# Reading the interface of a minibinder against FliJ

The target is the flagellar protein FliJ from Halomonas.

Target sequence: MSHTAKTPLDTLTELAREARDKAAIELGRDQRSEQQVAAQVEALAQYRDEYARRLQEAMRDGMTTTRLYNYQQFMISLDDAWCRAQRVLDEQRGRVQASREQWQQQQRQLSSYDTLAQRRANELSIQQERRERRQHDEIAMQTVLRARGAHSEG

Starting design: MDDDEDEDEDEDEEEDELEELIEEDEETRDYAFGAIEDVLEELDETEDAADDDDDDDDDVSELLQKLLPLLVKLIKAVMEIFFEIDDVLEAM

The two are predicted to dock like this:
């Protein structure tokens, strides 16, 4: 009894499983990248808040015009970095969503092939049951006919 | 040797050392600030390339992921230099 024969449906199912697994790897990669970028955005937000607090304190204590100018120039760069990091995070979140949709599409296709495989197995089982019933009916008929012939002779 | 002269010389040397530390920190800060501007420019150019519908999006995304942590590290370094300069000035 051998279960090694492949059908075209088995081949399609294997290809769909590989595509789903590849999409899952890409989704995991994109999710890890989003988490890393989110951590960098959070760090910049904390630095921005700390810098702003320190600048407010220095202004209350009085500072030279030159020192104020230098603080303001770096604040501009820090705001720019924070805004750009947020845009990178938004773009990465879009990539995660696209990868998730791709994975879901591959999962649905794999599930469709699994459904078709189940229907085929059910049809083969029904056909086998019908053949077995016909064989049993034929054997019973031959037994009855033999029994009738034995009574007529005897 | 006169103690008052030695005390005056020691006070001048300490103030000169603090001023040298501030100058070194300012030079380091200015260099690091230029590196921040360079990274911001590179990030801008990379983001413009990512808007293209090329098949090489994975390479651009990898570069963006490397540039952002570098930018964050440089910003932290510049902030620490700003704070150190302030602390030294208050000690003067």
């Amino acid at each position: 009894m051998s279960h090694t024969a492949k059908t075209p449906l088995d081949t399609l199912t294997e290809l769909a499983r590989e595509a789903r697994d590849k999409a899952a790897i890409e989704l995991g990669r994109d999710q890890r990248s989003e988490q890393q970028v989110a951590a960098q955005v959070e760090a910049l937000a904390q630095y921005r808040d700390e810098y702003a607090r320190r600048l407010q304190e220095a202004m209350r204590d009085g500072m030279t015009t030159t020192r104020l100018y230098n603080y303001q120039q770096f604040m501009i760069s820090l705001d720019d970095a924070w805004c750009r990091a947020q845009r990178v995070l938004d773009e990465q979140r879009g990539r995660v969503q696209a990868s998730r949709e791709q994975w879901q599409q591959q999962q649905r296709q794999l599930s469709s092939y699994d459904t078709l495989a189940q229907r085929r197995a059910n049809e083969l089982s029904i056909q086998q049951e019908r053949r077995e019933r016909r064989q049993h009916d034929e054997i019973a008929m031959q037994t009855v006919l033999r029994a009738r012939g034995a009574h007529s002779e005897g | 040797m006169d103690d008052d002269e030695d005390e005056d010389e020691d006070e001048d040397e300490e103030e000169d050392e603090l001023e040298e530390l501030i100058e070194e920190d300012e030079e380091t800060r200015d260099y690091a600030f230029g590196a921040i501007e360079d990274v911001l420019e590179e990030l801008d150019e990379t983001e413009d390339a990512a808007d293209d519908d090329d098949d090489d999006d994975d390479d651009v995304s990898e570069l963006l992921q490397k540039l952002l942590p570098l930018l964050v590290k440089l910003i932290k370094a510049v902030m620490e230099i700003f704070f150190e300069i302030d602390d030294v000035l208050e000690a003067m």

The starting design is an acid-rich, 92-residue minibinder whose two helices lie against a helical surface of the target. On the first helix, Phe33 touches target Phe74, while Asp44 and Glu47 form salt bridges with target Arg84. The second helix lays a hydrophobic stripe, including Leu68, Val72, Ile75, Met79 and Phe82, along target Gln40, Leu44, Tyr47, Tyr51 and Phe74. Near its end, acidic side chains meet target Arg54 and Arg67.

All structures and outcomes here come from computational prediction, not measurement. Each design adds substitutions to the baseline, the best binder so far, and is compared with it.

## Design 1: E47K

With E47K, the binder is predicted to underperform the baseline. Binder Glu47 forms salt bridges with target Arg84 and Arg87, though it sits near the like-charged target Glu91. Lysine gives up those bridges and only grazes target Val88 and Glu91. A positive charge probably suits this arginine-rich patch poorly, and Glu47 stays.

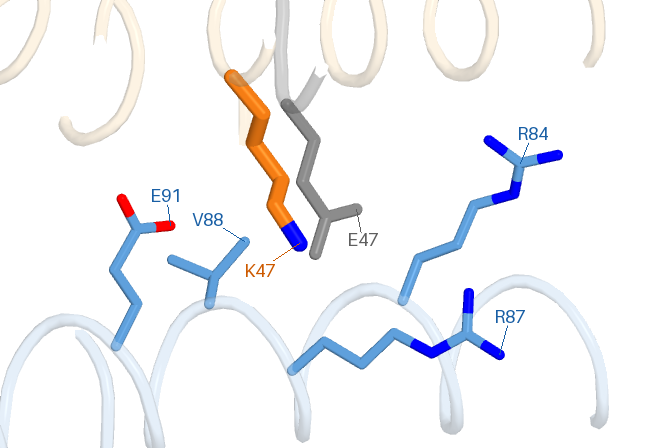
E47K beside target Arg84, Arg87, Val88 and Glu91, with the old side chain gray, the new one orange and target residues blue. Each close-up shows one of several predicted models, with close polar atoms joined by dashes; the text counts only contacts that most of the models share.

## Design 2: V78Y

The binder bearing V78Y outperforms the baseline in the prediction. Valine and tyrosine both touch target Phe74, but the larger ring may cover that aromatic side chain better. Nearby contacts shift too: binder Ile75 now reaches target Phe74, while binder Phe82 leaves it. Tyr78 is carried forward.

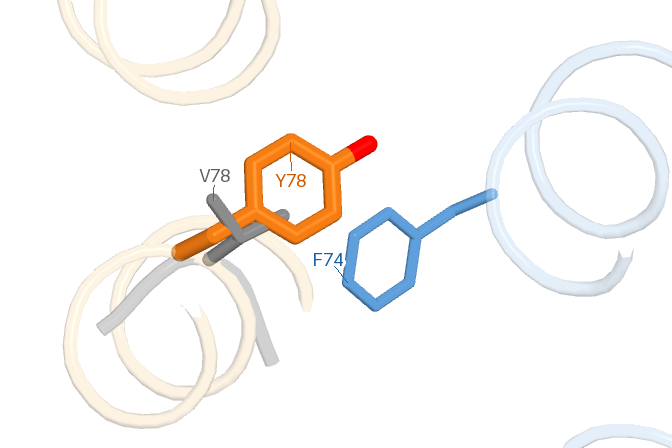
V78Y beside target Phe74.

## Design 3: F33E, Q65H and M79I

Bearing F33E, Q65H and M79I, the binder is predicted to bind much less strongly. Binder Glu33 scarcely reaches target Phe74, which the phenylalanine rested against. His65 touches target Ser33 but loses the glutamine's contact with target Val37 and hydrogen bond to target Gln92. Ile79 keeps methionine's aromatic neighbors but misses target Glu50. Poorer cover of Phe74 is one plausible cause, though the effects cannot be separated. The baseline stands.

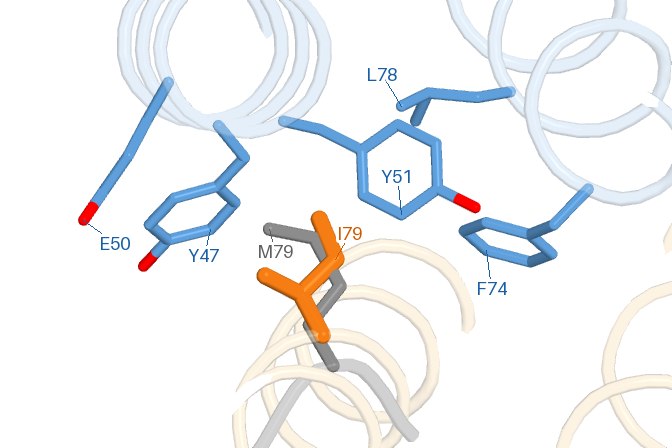
M79I among target Tyr47, Glu50, Tyr51 and Phe74.

## Design 4: I36A, L40G, F83A and E90D

Together, I36A, L40G, F83A and E90D are expected to lower affinity sharply, and are dropped. No reliable bound arrangement emerges, so only the old contacts can be read. Binder Ile36 covers target Phe74, Leu40 meets target Ser77 and Ala81, Phe83 lies on target Tyr51 and Arg54, and Glu90 pairs with target Arg67. All these side chains shrink at once, and glycine also tends to destabilize helices.

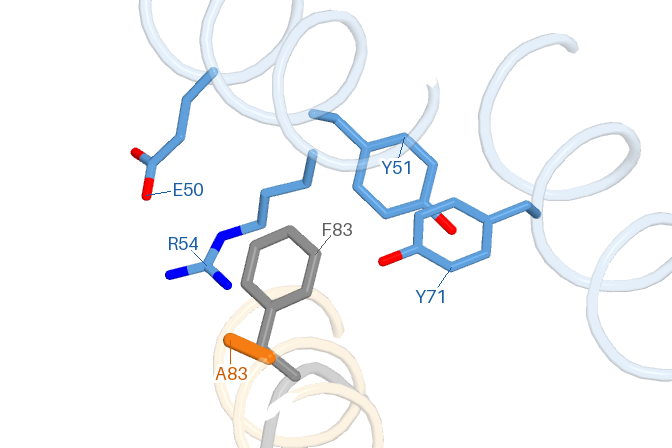
F83A near target Glu50, Tyr51, Arg54 and Tyr71.

## Design 5: D57S, V72N, D86Y and E90D

If the binder takes on D57S, V72N, D86Y and E90D, its engagement will likely be severely impaired. Again the model cannot place it reliably. Binder Asp57 has no steady partner, but Val72 sits against target Gln40 and Leu44, and Asp86 bridges target Arg54 and Arg67. Tyrosine cannot make those salt bridges, asparagine may suit Leu44 poorly, and Asp90 has less reach toward Arg67. None is kept.

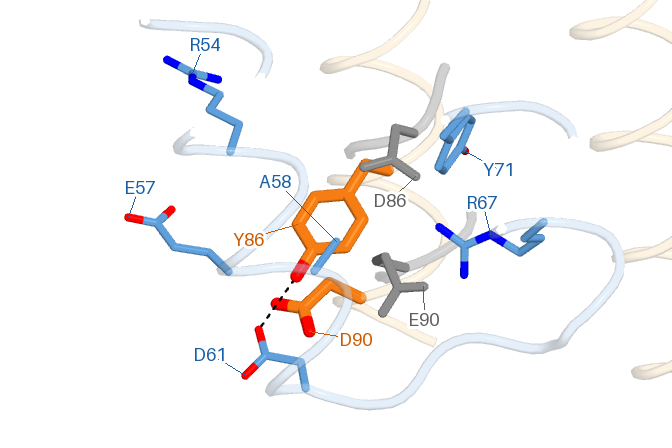
D86Y and E90D near target Arg54, Asp61, Arg67 and Tyr71.

## Design 6: E47F, S61H and Q65I

With E47F, S61H and Q65I, the binder is predicted to outperform the baseline. Binder Phe47 trades salt bridges for packing against target Arg84, Arg87 and Val88, while binder Asp51 picks up a bridge to Arg87. Where serine made only glancing contact, His61 lies against target Glu91, Gln92 and Arg95 and hydrogen-bonds to Gln92. Ile65 keeps target Val37 but gives up its own bond to Gln92.

Arginine offers a flat face and a hydrocarbon stem as well as charge, which may explain why a ring fits where lysine did not. All three substitutions are carried forward and share the credit.

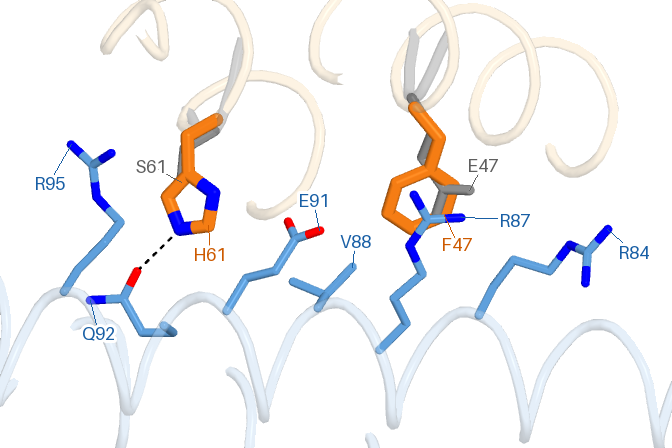
E47F and S61H along target Arg84, Arg87, Val88, Glu91, Gln92 and Arg95.

## Design 7: P69K, F82Y and F83W

The binder bearing P69K, F82Y and F83W underperforms the baseline in the model. Binder Lys69 keeps proline's contact with target Gln40 and adds a hydrogen bond to target Gln36. However, Tyr82 and Trp83 both lose target Tyr51, and Trp83 also loses target Glu50. The larger rings may fit this patch less well. The baseline is unchanged.

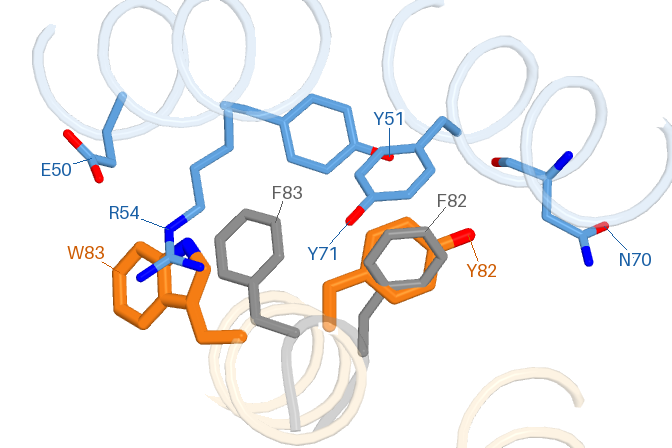
F83W and F82Y near target Glu50, Tyr51, Arg54, Asn70 and Tyr71.

## Design 8: F33L, D44Y, V72S and M79Y

Bearing F33L, D44Y, V72S and M79Y, the binder is predicted to bind far less strongly, with no dependable placement. The set removes a ring from beside target Phe74, a salt bridge to target Arg84 and a methyl-bearing branch from beside target Leu44. It also replaces flexible binder Met79, nestled among the target's aromatic residues, with a rigid ring. Any of these could matter, and all are discarded.

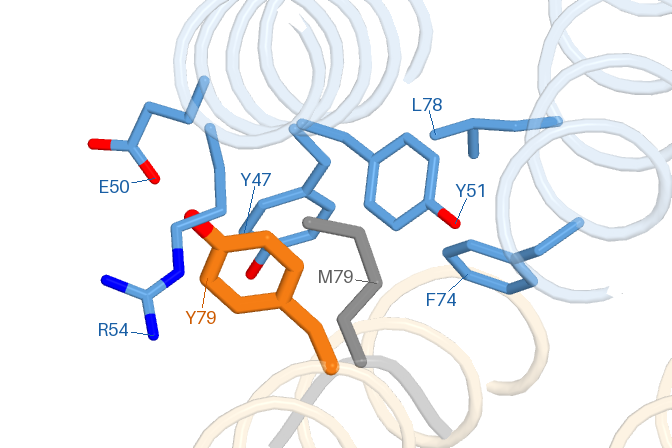
M79Y among target Tyr47, Glu50, Tyr51 and Phe74.

## Design 9: L43M, P69V, V72T and F82S

L43M, P69V, V72T and F82S together are expected to raise affinity. Binder Met43 touches target Arg84 as leucine did. Val69 adds target Gln36 to proline's contact with target Gln40, and may make the helix more regular. Thr72 keeps valine's branched shape against target Leu44 while hydrogen-bonding to Gln40.

There are losses too: Ser82 abandons target Tyr51, Asn70 and Tyr71, and binder Asp86 loses its bridge to target Arg54. The ring at position 82 thus appears dispensable here. All four substitutions enter the baseline.

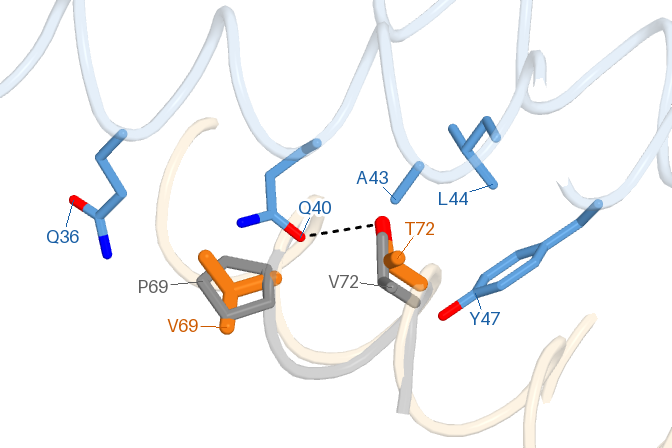
V72T and P69V beside target Gln36, Gln40 and Leu44.

## Design 10: E37Q

If the binder takes on E37Q, its engagement will likely be preserved. Both side chains hydrogen-bond to target Ser77, so the charge seems unnecessary. With no gain, the baseline keeps Glu37.

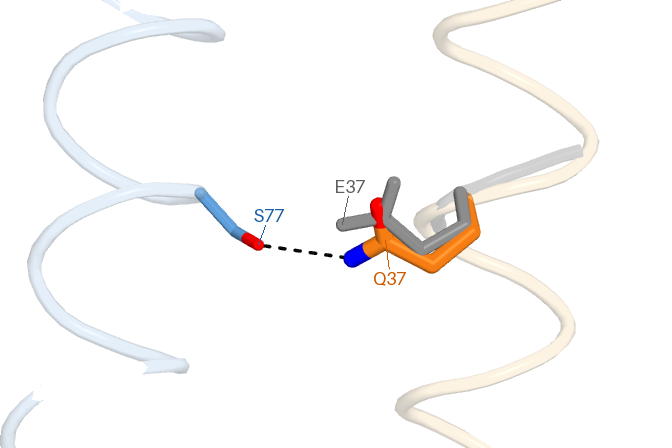
E37Q beside target Ser77.

## Design 11: D2S, Y31A and A91L

With D2S, Y31A and A91L, the binder is predicted to perform like the baseline. None of these positions steadily touches the target before or after, which probably explains the indifference. They are not kept.

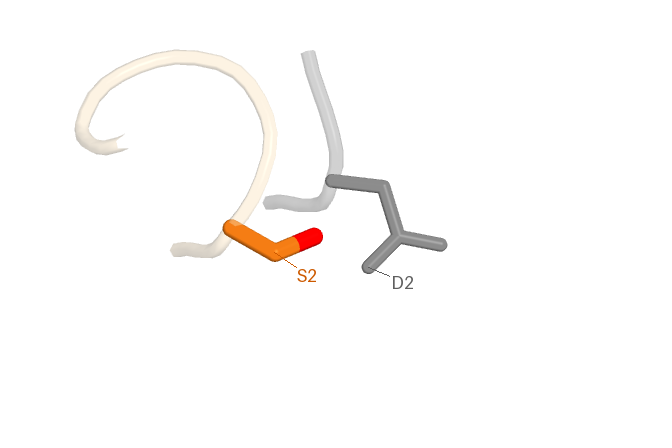
D2S, with the old binder laid onto the new pose and no target residue close enough to draw.

## Design 12: E11N, L18R and E37Q

The binder bearing E11N, L18R and E37Q matches the baseline in the prediction. Binder positions 11 and 18 make no lasting target contact, and Gln37 again preserves the hydrogen bond to target Ser77. The baseline stays.

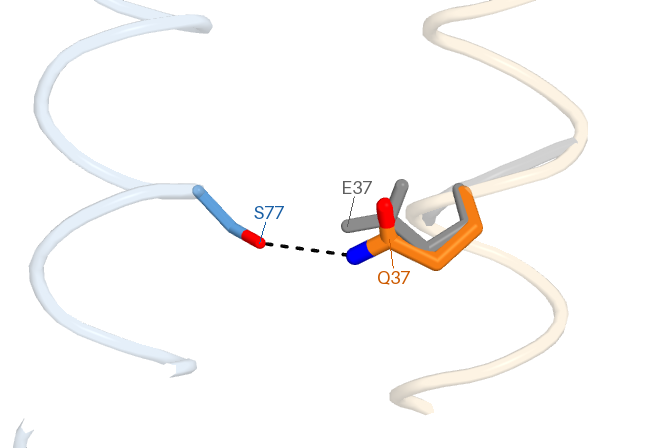
E37Q next to target Ser77.

## Design 13: L40F, K76Q, F83A and D86E

Bearing L40F, K76Q, F83A and D86E, the binder is predicted to bind with about the same strength. Binder Phe40 adds target Ser77 to leucine's contacts, Gln76 adds a hydrogen bond to target Tyr47, and Glu86 keeps aspartate's links to target Arg67 and Tyr71. Ala83 loses the ring's packing, but binder Met79 and Ser82 gain hydrogen bonds involving target Arg54.

Gains may offset losses, and F83A is evidently not always ruinous, despite its presence in design 4. The set is not adopted.

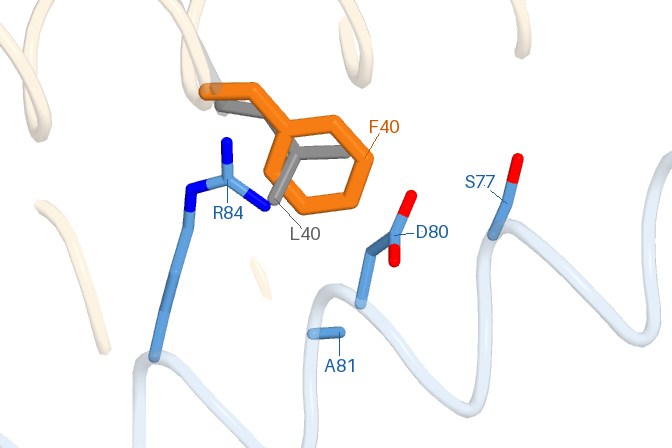
L40F against target Ser77, Asp80, Ala81 and Arg84.

## Design 14: M1S, L40K, I65E and T72V

M1S, L40K, I65E and T72V are expected to leave affinity intact. Binder position 1 has no steady contact. Lys40 retains leucine's packing and hydrogen-bonds to target Ser77, though its charge lies near target Arg84. Glu65 keeps target Val37 and bonds to target Ser33. Val72 gives up the hydrogen bond to target Gln40, and binder His61 loses target Gln92. These trades appear to balance, so the baseline remains.

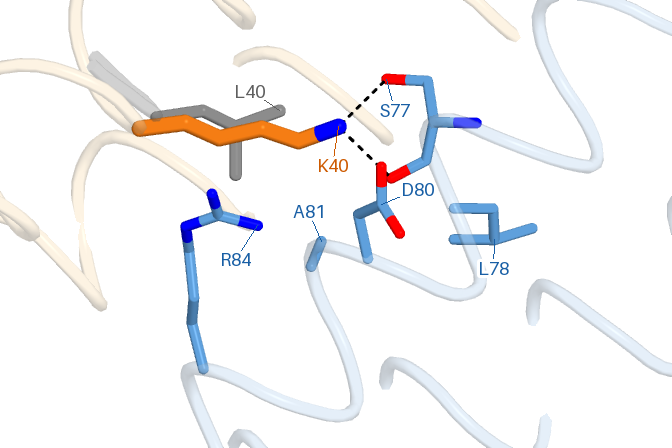
L40K against target Ser77, Asp80, Ala81 and Arg84.

## Design 15: V39T

If the binder takes on V39T, its engagement will likely be unchanged. The two side chains are similar in shape, and neither holds a target contact. Val39 stays.

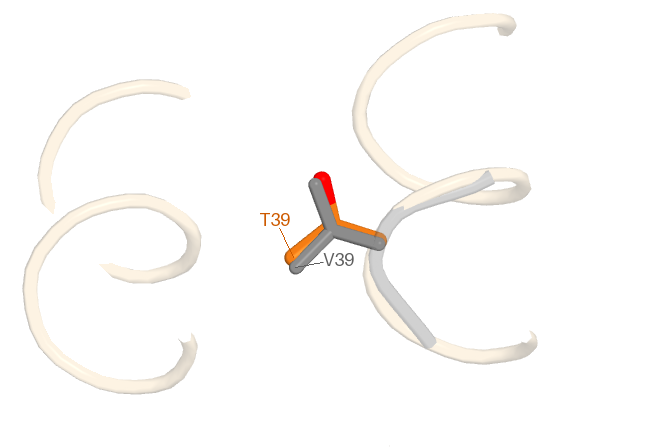
V39T, with no target residue near enough to draw.

## Design 16: E37R, D44E, L68V and E90A

With E37R, D44E, L68V and E90A, the binder is predicted to perform like the baseline. Binder Arg37 loses the hydrogen bond to target Ser77, while Ala90 removes a like charge near target Asp61. Glu44 keeps the bridge to target Arg84, and Val68 retains leucine's contacts with target Gln40, Ala85 and Val88. Most interactions survive, and the baseline is retained.

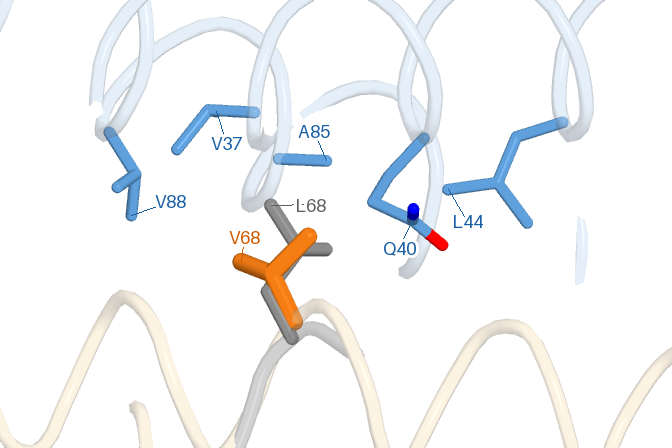
L68V among target Gln40, Ala85 and Val88.

## The final design

The best binder is design 9, carrying L43M, E47F, S61H, Q65I, P69V, V72T, V78Y and F82S. It is predicted to be far better than the start, with a confidently modelled interface.

Final sequence: MDDDEDEDEDEDEEEDELEELIEEDEETRDYAFGAIEDVLEEMDETFDAADDDDDDDDDVHELLIKLLVLLTKLIKAYMEISFEIDDVLEAM

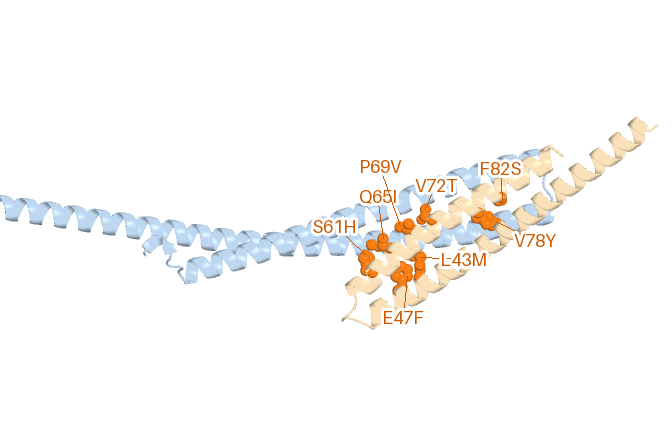
The final complex, with the target pale blue, the binder pale orange and side chains that differ from the start as orange spheres.

## What this target wants

The predictions favor hydrophobic cover for target Phe74 and its neighbors, supplied by binder Phe33, Ile75, Tyr78 and Met79. Tyr78 is the only improvement isolated by a single substitution. The case for Phe33 and Met79 rests on grouped changes, all strongly unfavorable.

Around target Arg84 to Arg95, the favored combination is a ring at binder position 47, histidine at 61 and an acid at 44. Near target Gln40 and Leu44, it is nonpolar residues at 68 and 69, with branched threonine or valine at 72. An acid at 86 suits target Arg67 and Tyr71. Binder positions 37, 40 and 65 tolerate several chemistries, and the changes made only at noncontacting positions bring no gain.

The predictions argue against lysine at binder position 47. Less certainly, because these came in groups, they disfavor asparagine or serine at 72, tyrosine at 44 or 86, enlarging the rings at 82 and 83, and shrinking several contacting side chains at once.